Q: Which surface of the target does this nanobody cover? The target is an Smr domain-containing protein from unclassified Ferrovum, or possibly one domain of it: MPTAHTSYIKIDLERGQPTVEEAIDFFEGYLIRAEELKVRALLVLHGYGSSGQGGYIRRRFRELLLTNEWANRVNEYIFGEECKHLTGLKLSALLRKELNKERFINNPGCTLLLLKHIELRF

The starting nanobody is: EVQLVESGGGLVQPGGSLRLSCAASGGDADTYRVGWFRQAPGKEREFVAAIVSLADTTAYADSVKGRFTISADNSKNTAYLQMNSLKPEDTAVYYCAKIEGGRLTDWGQGTLVTVSS

Predicted starting complex, target first:
């Protein structure tokens, strides 16, 4: 029951040893769920390729981000290896703590998504 | 404000090669995240290639895989698209843009590539 503005979802795309297509389908389900729950961030763990999948999930997932497959829902994505520090990012304290726990900084095995904010007006 | 300028387009025979450049200038200009797109007459603009150089990550449209190579020289604030084995279907205006999360910004003016015998 997190507040929509400060909560995140952590997603492990390698859990259960899925195929690439299964991993992408799983991610898309969470993207819809995040919108329904008004979650503003997804921390995606997709691995780097050393754990037996050859990096195919990581490669396909990031390829889809680069081709703007989800541009209508994703405001920004940050690859772990691009992130040198968390200073300047507008993140909740809870998410900052989780990013530290997952060792997000300089980590090619994860990607942070900041989602578009959708509000219903009455 | 960042400005992107494409260059290197022209007329080329099928099977030929061209190298496009996307030079970034202004403000805090960089080419860390750049995409190439193209638009043929009467068609929608389509993705061609993208690079995130700090993540050593590239992506290509299926129609150009194996023929096109995207690269960047960040010391020159310039991204490149090497286009080999060109086909008439590659005829289009080619654009580069900065990739900022899920958005494409700072579009260049475009450079025309014509592949014709």

A: It covers a helix face around target Leu66, a strand around Tyr77, and nearby Glu81 and Glu82. Numbering runs sequentially along each chain, without an antibody scheme. All structures and outcomes here are computed predictions, not measurements.

Q: What happens when the nanobody's tyrosine 32 goes to asparagine and threonine 58 to arginine? Tyr32 has no lasting contact, and Thr58 grazes target Leu66.

A: The candidate ranks better and becomes the baseline. Asn32 hydrogen-bonds to target Glu82, a plausible source of the gain, while binder Arg58 only brushes Glu63 and Leu66.

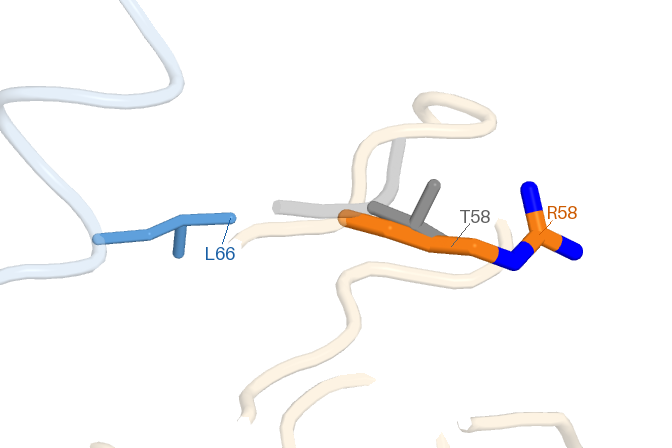
Threonine 58 to arginine near target Leu66, with the old side chain gray, the new one orange and target residues blue. Each close-up shows one of several predicted models, with close polar atoms joined by dashes; the text follows the consensus of the predictions, so the two can differ.

Q: And CDR3's glutamate 100 to leucine with leucine 104 to alanine? Glu100 skims target Asn75; Leu104 makes no consistent contact.

A: Predicted binding is stronger, so both carry forward. Leu100 only skims Asn75 and Glu76, and Ala104 stays clear. Removing a negative charge near Glu76 may help.

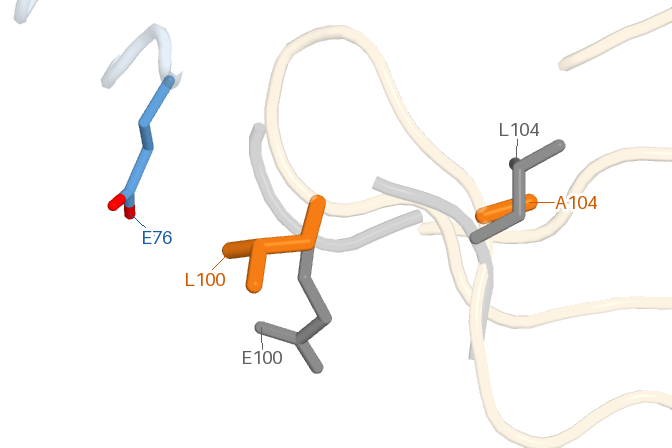
Glutamate 100 to leucine and leucine 104 to alanine, with target Glu76.

Q: Take valine 52 to asparagine, leucine 54 to valine and glycine 102 to asparagine. Val52 rests on target Leu66, Phe79 and Glu82, Leu54 on Glu82, and Gly102 lightly on the Asn68 to Tyr77 stretch.

A: This ranks far worse. Asn52 hydrogen-bonds to Glu82, Asn102 to Asn68 and Ala71, and Val54 reaches Glu81. But Leu66 loses a partner and binder Asn32 its bond, so polar gains may not repay lost packing.

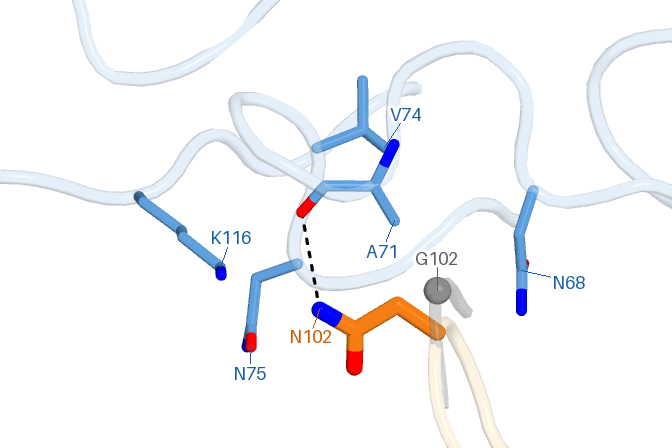
Glycine 102 to asparagine, with target Asn68, Ala71, Val74, Asn75 and Lys116.

Q: What about isoleucine 51 to proline with glycine 101 to leucine? Ile51 grazes target Leu66, and Gly101 grazes Asn68 and Asn75 through Tyr77.

A: Predicted binding is much weaker, with no reliable pose. Proline may distort the binder's strand, or leucine may crowd the target's.

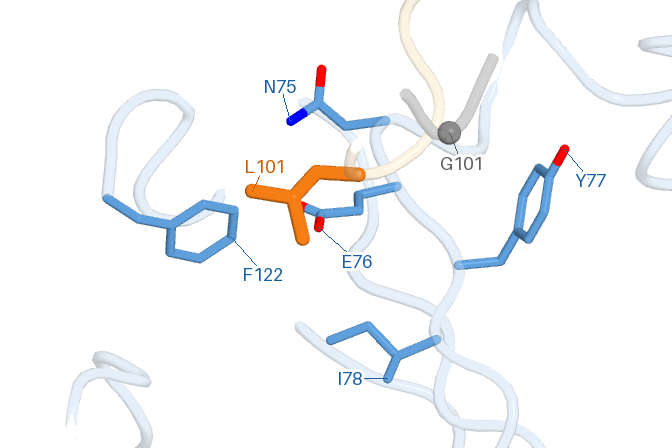
Glycine 101 to leucine, overlaid on the baseline pose by target Asn75 through Ile78.

Q: Arginine 33 to histidine and threonine 57 to proline? Arg33 lies against target Tyr77, hydrogen-bonds to its backbone and salt-bridges Glu82. Thr57 sits on Arg62 and Leu66.

A: The ranking falls steeply and the placement becomes uncertain. Histidine probably cannot span arginine's partners, and proline may strain CDR2.

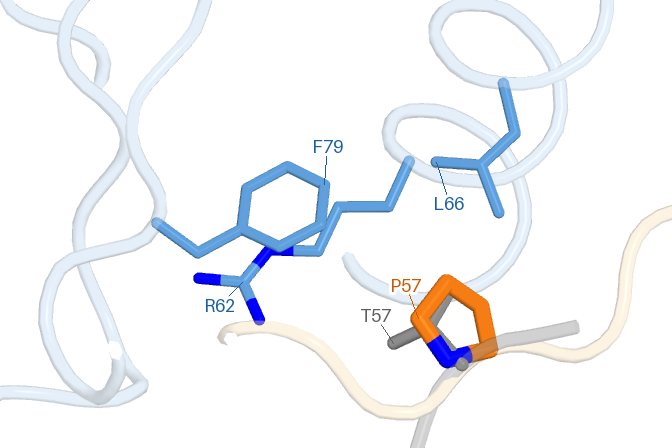
Threonine 57 to proline, overlaid on the baseline pose by target Arg62, Leu66 and Phe79.

Q: Suppose threonine 57 goes to valine and arginine 58 back to threonine. They rest on target Arg62 and Leu66, and brush Glu63 and Leu66, respectively.

A: It ranks about the same, and the baseline stays. Both keep those contacts, suggesting that neither the hydroxyl at 57 nor the binder's charge at 58 is essential.

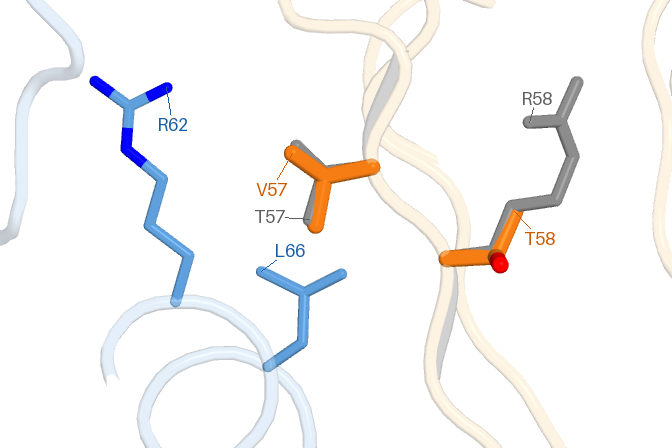
Threonine 57 to valine and arginine 58 to threonine, with target Arg62 and Leu66.

Q: How about alanine 59 to tyrosine, glycine 102 to proline and arginine 103 to phenylalanine? Ala59 meets target Glu63 and Leu66, Gly102 skims the Asn68 to Tyr77 stretch, and Arg103 hydrogen-bonds to Asn75.

A: Far worse in rank, without a trustworthy pose. Tyrosine may be too large against the helix, and phenylalanine cannot supply arginine's side-chain hydrogen bonds.

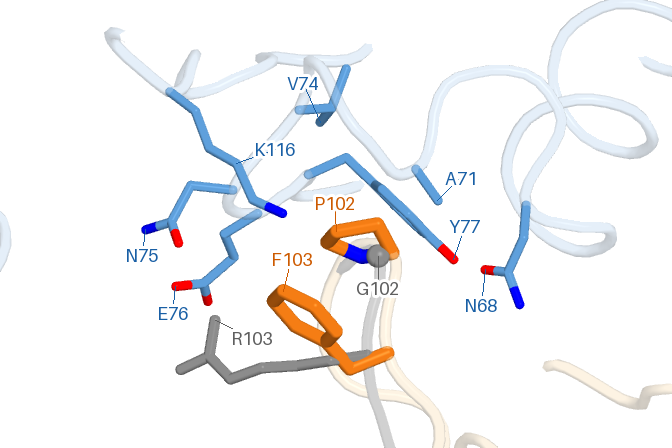
Glycine 102 to proline and arginine 103 to phenylalanine, near target Asn68, Ala71 and Val74 through Tyr77.

Q: Leucine 54 to arginine and alanine 55 to leucine? Leu54 leans on target Glu82. Ala55 nestles against Phe79 and Glu81, its backbone hydrogen-bonding to target Arg58.

A: Predicted binding weakens sharply, and no dependable complex emerges. Alanine's niche may be too tight for leucine.

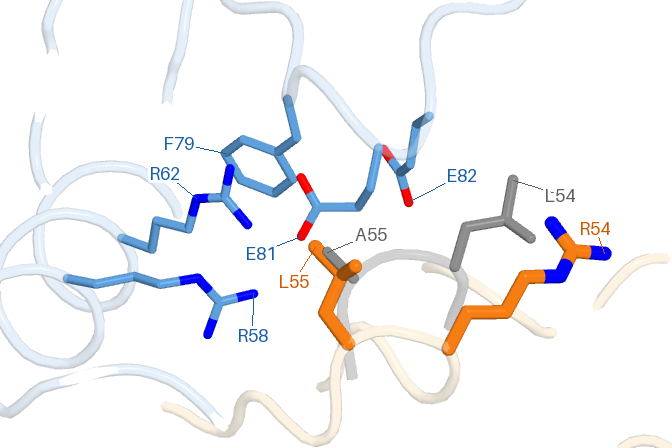
Alanine 55 to leucine and leucine 54 to arginine, near target Arg58, Phe79, Glu81 and Glu82.

Q: Consider arginine 33 to lysine, valine 52 to isoleucine and threonine 57 to serine. Arg33 holds target Tyr77 and Glu82, Val52 touches Leu66, Phe79 and Glu82, and Thr57 touches Arg62 and Leu66.

A: Though conservative, these rank much worse and leave the pose unresolved. Lysine lacks arginine's flat, multiply hydrogen-bonding tip, and isoleucine may overfill valine's space.

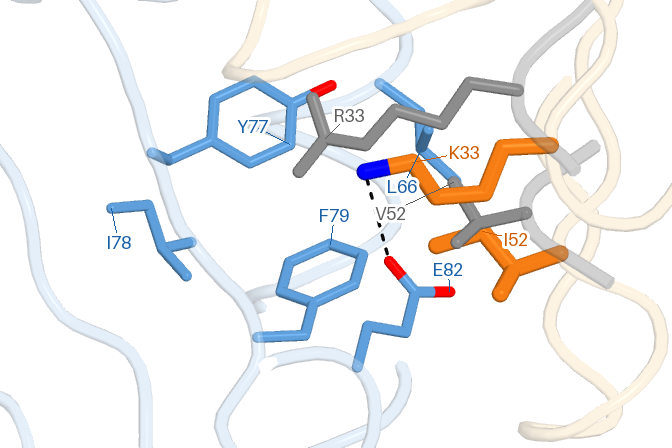
Valine 52 to isoleucine and arginine 33 to lysine, near target Leu66, Tyr77, Phe79 and Glu82.

Q: And alanine 55 to tyrosine with isoleucine 99 to methionine? Ala55 contacts target Arg58, Phe79 and Glu81; Ile99 grazes Tyr77.

A: Predicted binding is far weaker, with no convincing placement. Bulk at 55 is again the suspect, though methionine may contribute.

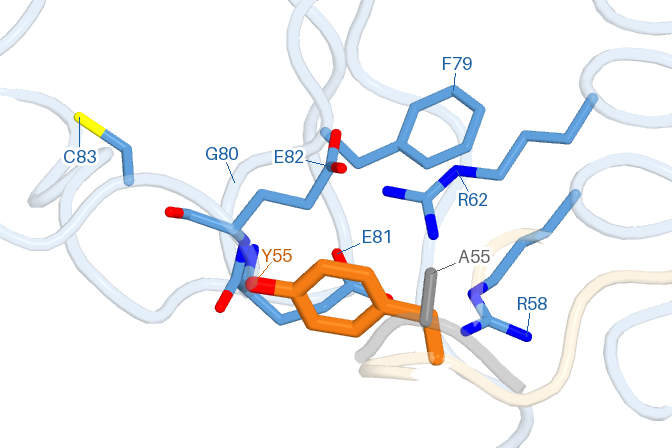
Alanine 55 to tyrosine, overlaid on the baseline pose by target Arg58, Arg62 and Phe79 through Cys83.

Q: What of leucine 54 to serine with glycine 101 to leucine? Leu54 covers target Glu82, while Gly101 skims Asn68 and Asn75 through Tyr77.

A: This pair ranks much worse. Ser54 only brushes Glu81 and Glu82, and Leu101 presses on Glu76. That acidic neighbour may suit leucine poorly, or the loop may need glycine's flexibility.

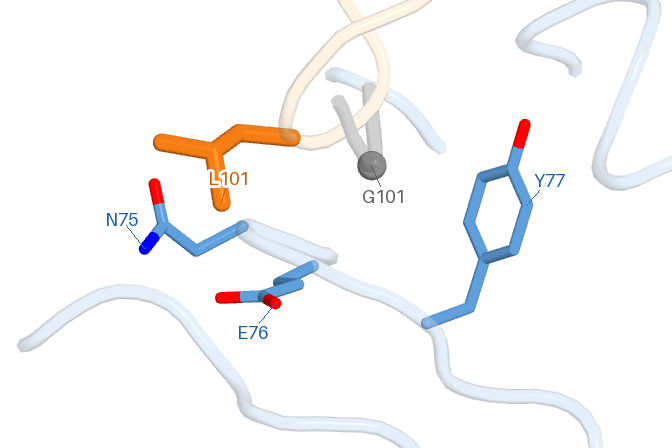
Glycine 101 to leucine, with target Asn75, Glu76 and Tyr77.

Q: Threonine 31 to valine, glycine 102 to proline and threonine 105 to tyrosine? Neither threonine keeps a contact, and Gly102 lightly meets target Asn68, Ala71, Val74, Asn75 and Tyr77.

A: Predicted binding strengthens, making this the baseline. Pro102 packs against Ala71, Val74, Asn75 and Tyr77, and Tyr105 hydrogen-bonds to Asn68. Binder Arg103 settles onto Asn68 and Ala71, while Val31 stays clear. Proline may fill a hollow and stiffen CDR3, so the earlier drop with it likely involved its companion mutations.

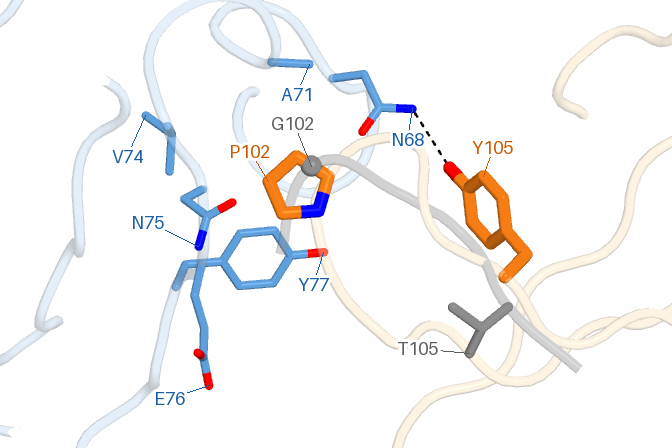
Glycine 102 to proline and threonine 105 to tyrosine, with target Asn68, Ala71 and Val74 through Tyr77.

Q: Now leucine 54 to asparagine and glycine 101 to proline? Leu54 rests on target Glu82, and Gly101 grazes Tyr77.

A: The candidate ranks far worse. Asn54 makes only glancing contact. Pro101 takes up Tyr77, but Pro102 loses it and Arg103 slips off Asn68, suggesting a reshaped loop.

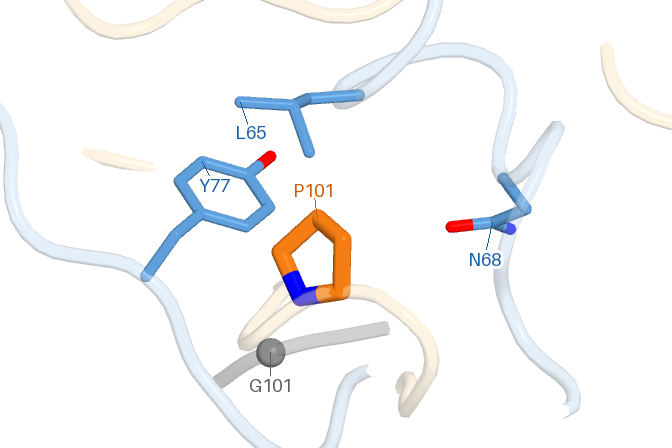
Glycine 101 to proline, with target Leu65, Asn68 and Tyr77.

Q: Arginine 33 to threonine with alanine 59 to isoleucine? Arg33 links target Tyr77 and Glu82; Ala59 faces Glu63 and Leu66.

A: Much weaker predicted binding follows, and the pose is uncertain. Threonine cannot form the salt bridge, and isoleucine may crowd the helix.

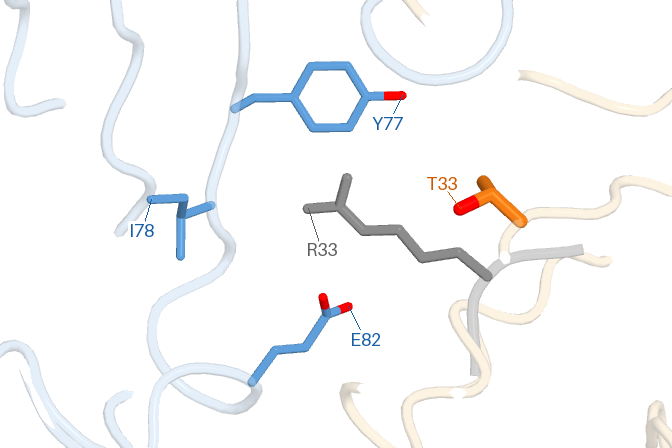
Arginine 33 to threonine, with target Tyr77, Ile78 and Glu82.

Q: What about arginine 33 to methionine, alanine 55 to glutamate and threonine 57 to isoleucine? Arg33 grips target Tyr77 and Glu82, Ala55 meets Arg58, Phe79 and Glu81, and Thr57 now touches Arg62 and Phe79.

A: It ranks far lower, with no credible pose. Methionine drops the positive charge, and glutamate may be repelled by Glu81.

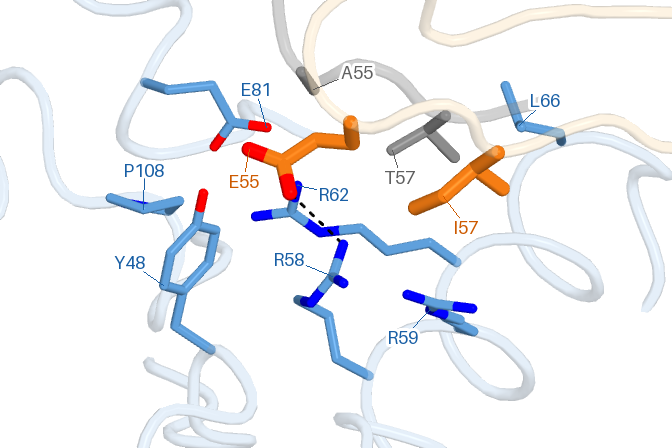
Threonine 57 to isoleucine and alanine 55 to glutamate, near target Arg58, Arg62, Leu66 and Glu81.

Q: Leucine 54 to arginine, threonine 57 to serine and arginine 103 to asparagine? Leu54 touches target Glu82, and Thr57 Arg62 and Phe79. Arg103 lies on Asn68 and Ala71, hydrogen-bonding to Asn68 and Asn72.

A: Predicted binding is essentially unchanged, so the baseline stands. Arg54 and Ser57 touch only lightly and binder Ala50 leaves Leu66, but Asn103 hydrogen-bonds to Asn68 through backbone and side chain, perhaps compensating. This points toward positions 55, 33 or 52 in the earlier drops involving Arg54 and Ser57.

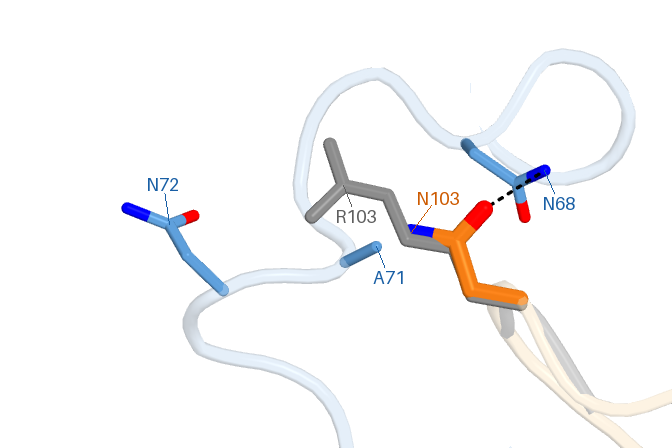
Arginine 103 to asparagine, with target Asn68, Ala71 and Asn72.

Q: Serine 53 to threonine, threonine 57 to valine and proline 102 to arginine? Ser53 has no regular partner, Thr57 meets target Arg62 and Phe79, and Pro102 covers Ala71, Val74, Asn75 and Tyr77.

A: The ranking is much worse. Thr53 stays clear and Val57 adds Leu66, but Arg102 keeps only Ala71 and approaches target Lys116, while Arg103 loses Asn68 and Ala71. Repulsion and lost packing are likely causes.

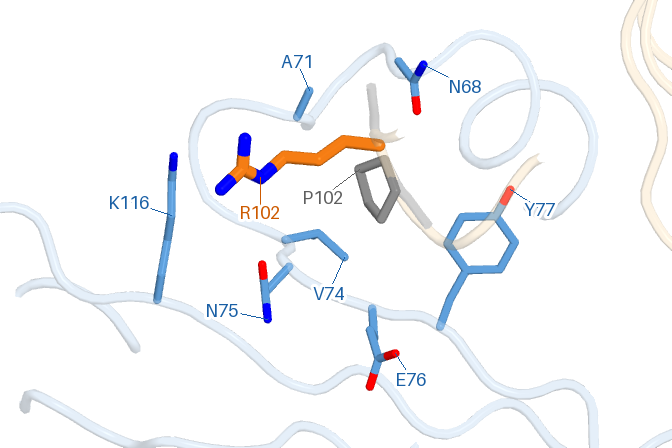
Proline 102 to arginine, near target Ala71, Val74, Tyr77 and Lys116.

Q: Alanine 55 to asparagine and arginine 103 to threonine? Ala55 contacts target Arg58, Phe79 and Glu81; Arg103 contacts Asn68, Ala71 and Asn72.

A: Predicted binding becomes far weaker. Asn55 hydrogen-bonds to Glu81 but gives up the other two, and Thr103 merely grazes Ala71. Pro102's new backbone bond to Asn68 apparently cannot offset these losses.

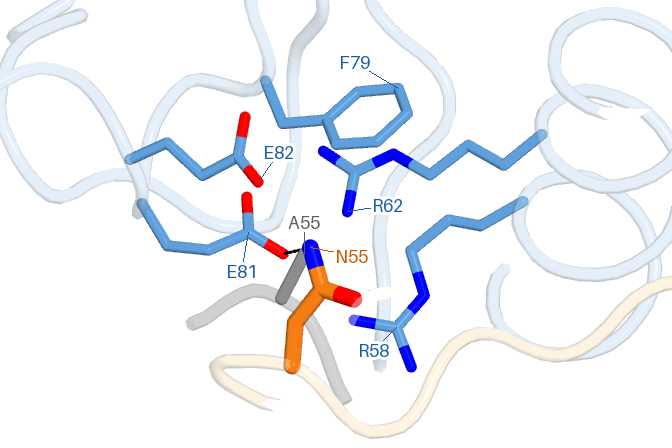
Alanine 55 to asparagine, with target Arg58, Arg62, Phe79, Glu81 and Glu82.

Q: And alanine 55 to tryptophan with arginine 58 to tyrosine? Ala55 sits against target Arg58, Phe79 and Glu81, while binder Arg58 brushes Glu63 and Leu66.

A: This ranks far worse. Trp55 finds no lasting contact, and Tyr58 skims Glu63. Binder Asp56 salt-bridges target Arg58, but Asn32 and Leu54 lose Glu82, suggesting that the large ring displaces CDR2.

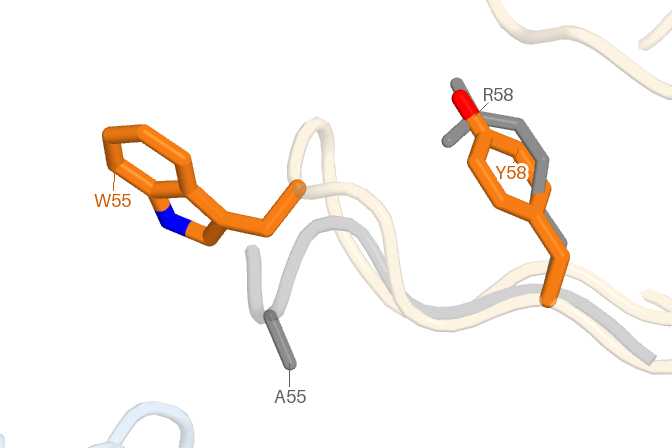
Alanine 55 to tryptophan and arginine 58 to tyrosine, with the baseline overlaid on the new pose and no target residue near enough to draw.

Q: Which design comes out best?

A: The one carrying Val31, Asn32, Arg58, Leu100, Pro102, Ala104 and Tyr105. It ranks far better than the start, with a confidently predicted interface: EVQLVESGGGLVQPGGSLRLSCAASGGDADVNRVGWFRQAPGKEREFVAAIVSLADTRAYADSVKGRFTISADNSKNTAYLQMNSLKPEDTAVYYCAKILGPRAYDWGQGTLVTVSS

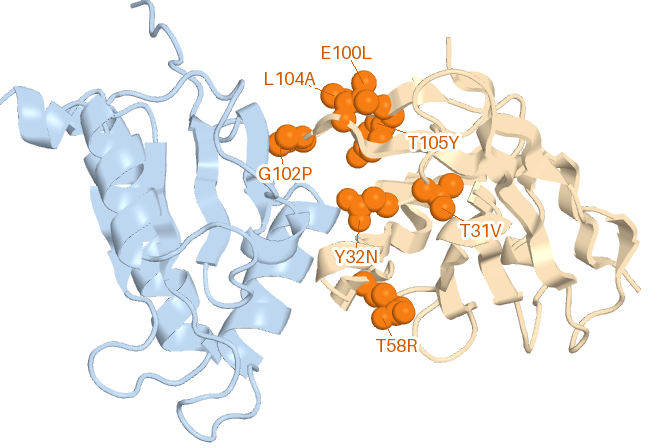
The final complex, target pale blue and binder pale orange, with mutated side chains as orange spheres.

Q: What does this target want from a binder?

A: The predictions favor Arg33 spanning target Tyr77 and Glu82, with Asn32 also bonding to Glu82. They favor small, nonpolar Ala50, Val52, Ala55 and Ala59 over the target's Leu66 and Phe79 patch. In CDR3 they favor flexible Gly101, compact Pro102, and hydrogen-bonding residues at 103 and 105 facing target Asn68. Binder positions 54, 57 and 58 accept some variation.

They disfavor replacing Arg33, Val52 or Gly101, enlarging Ala55 or Ala59, and putting positive charge at 102 near target Lys116. Because mutations always come in groups, each single-position preference remains an inference.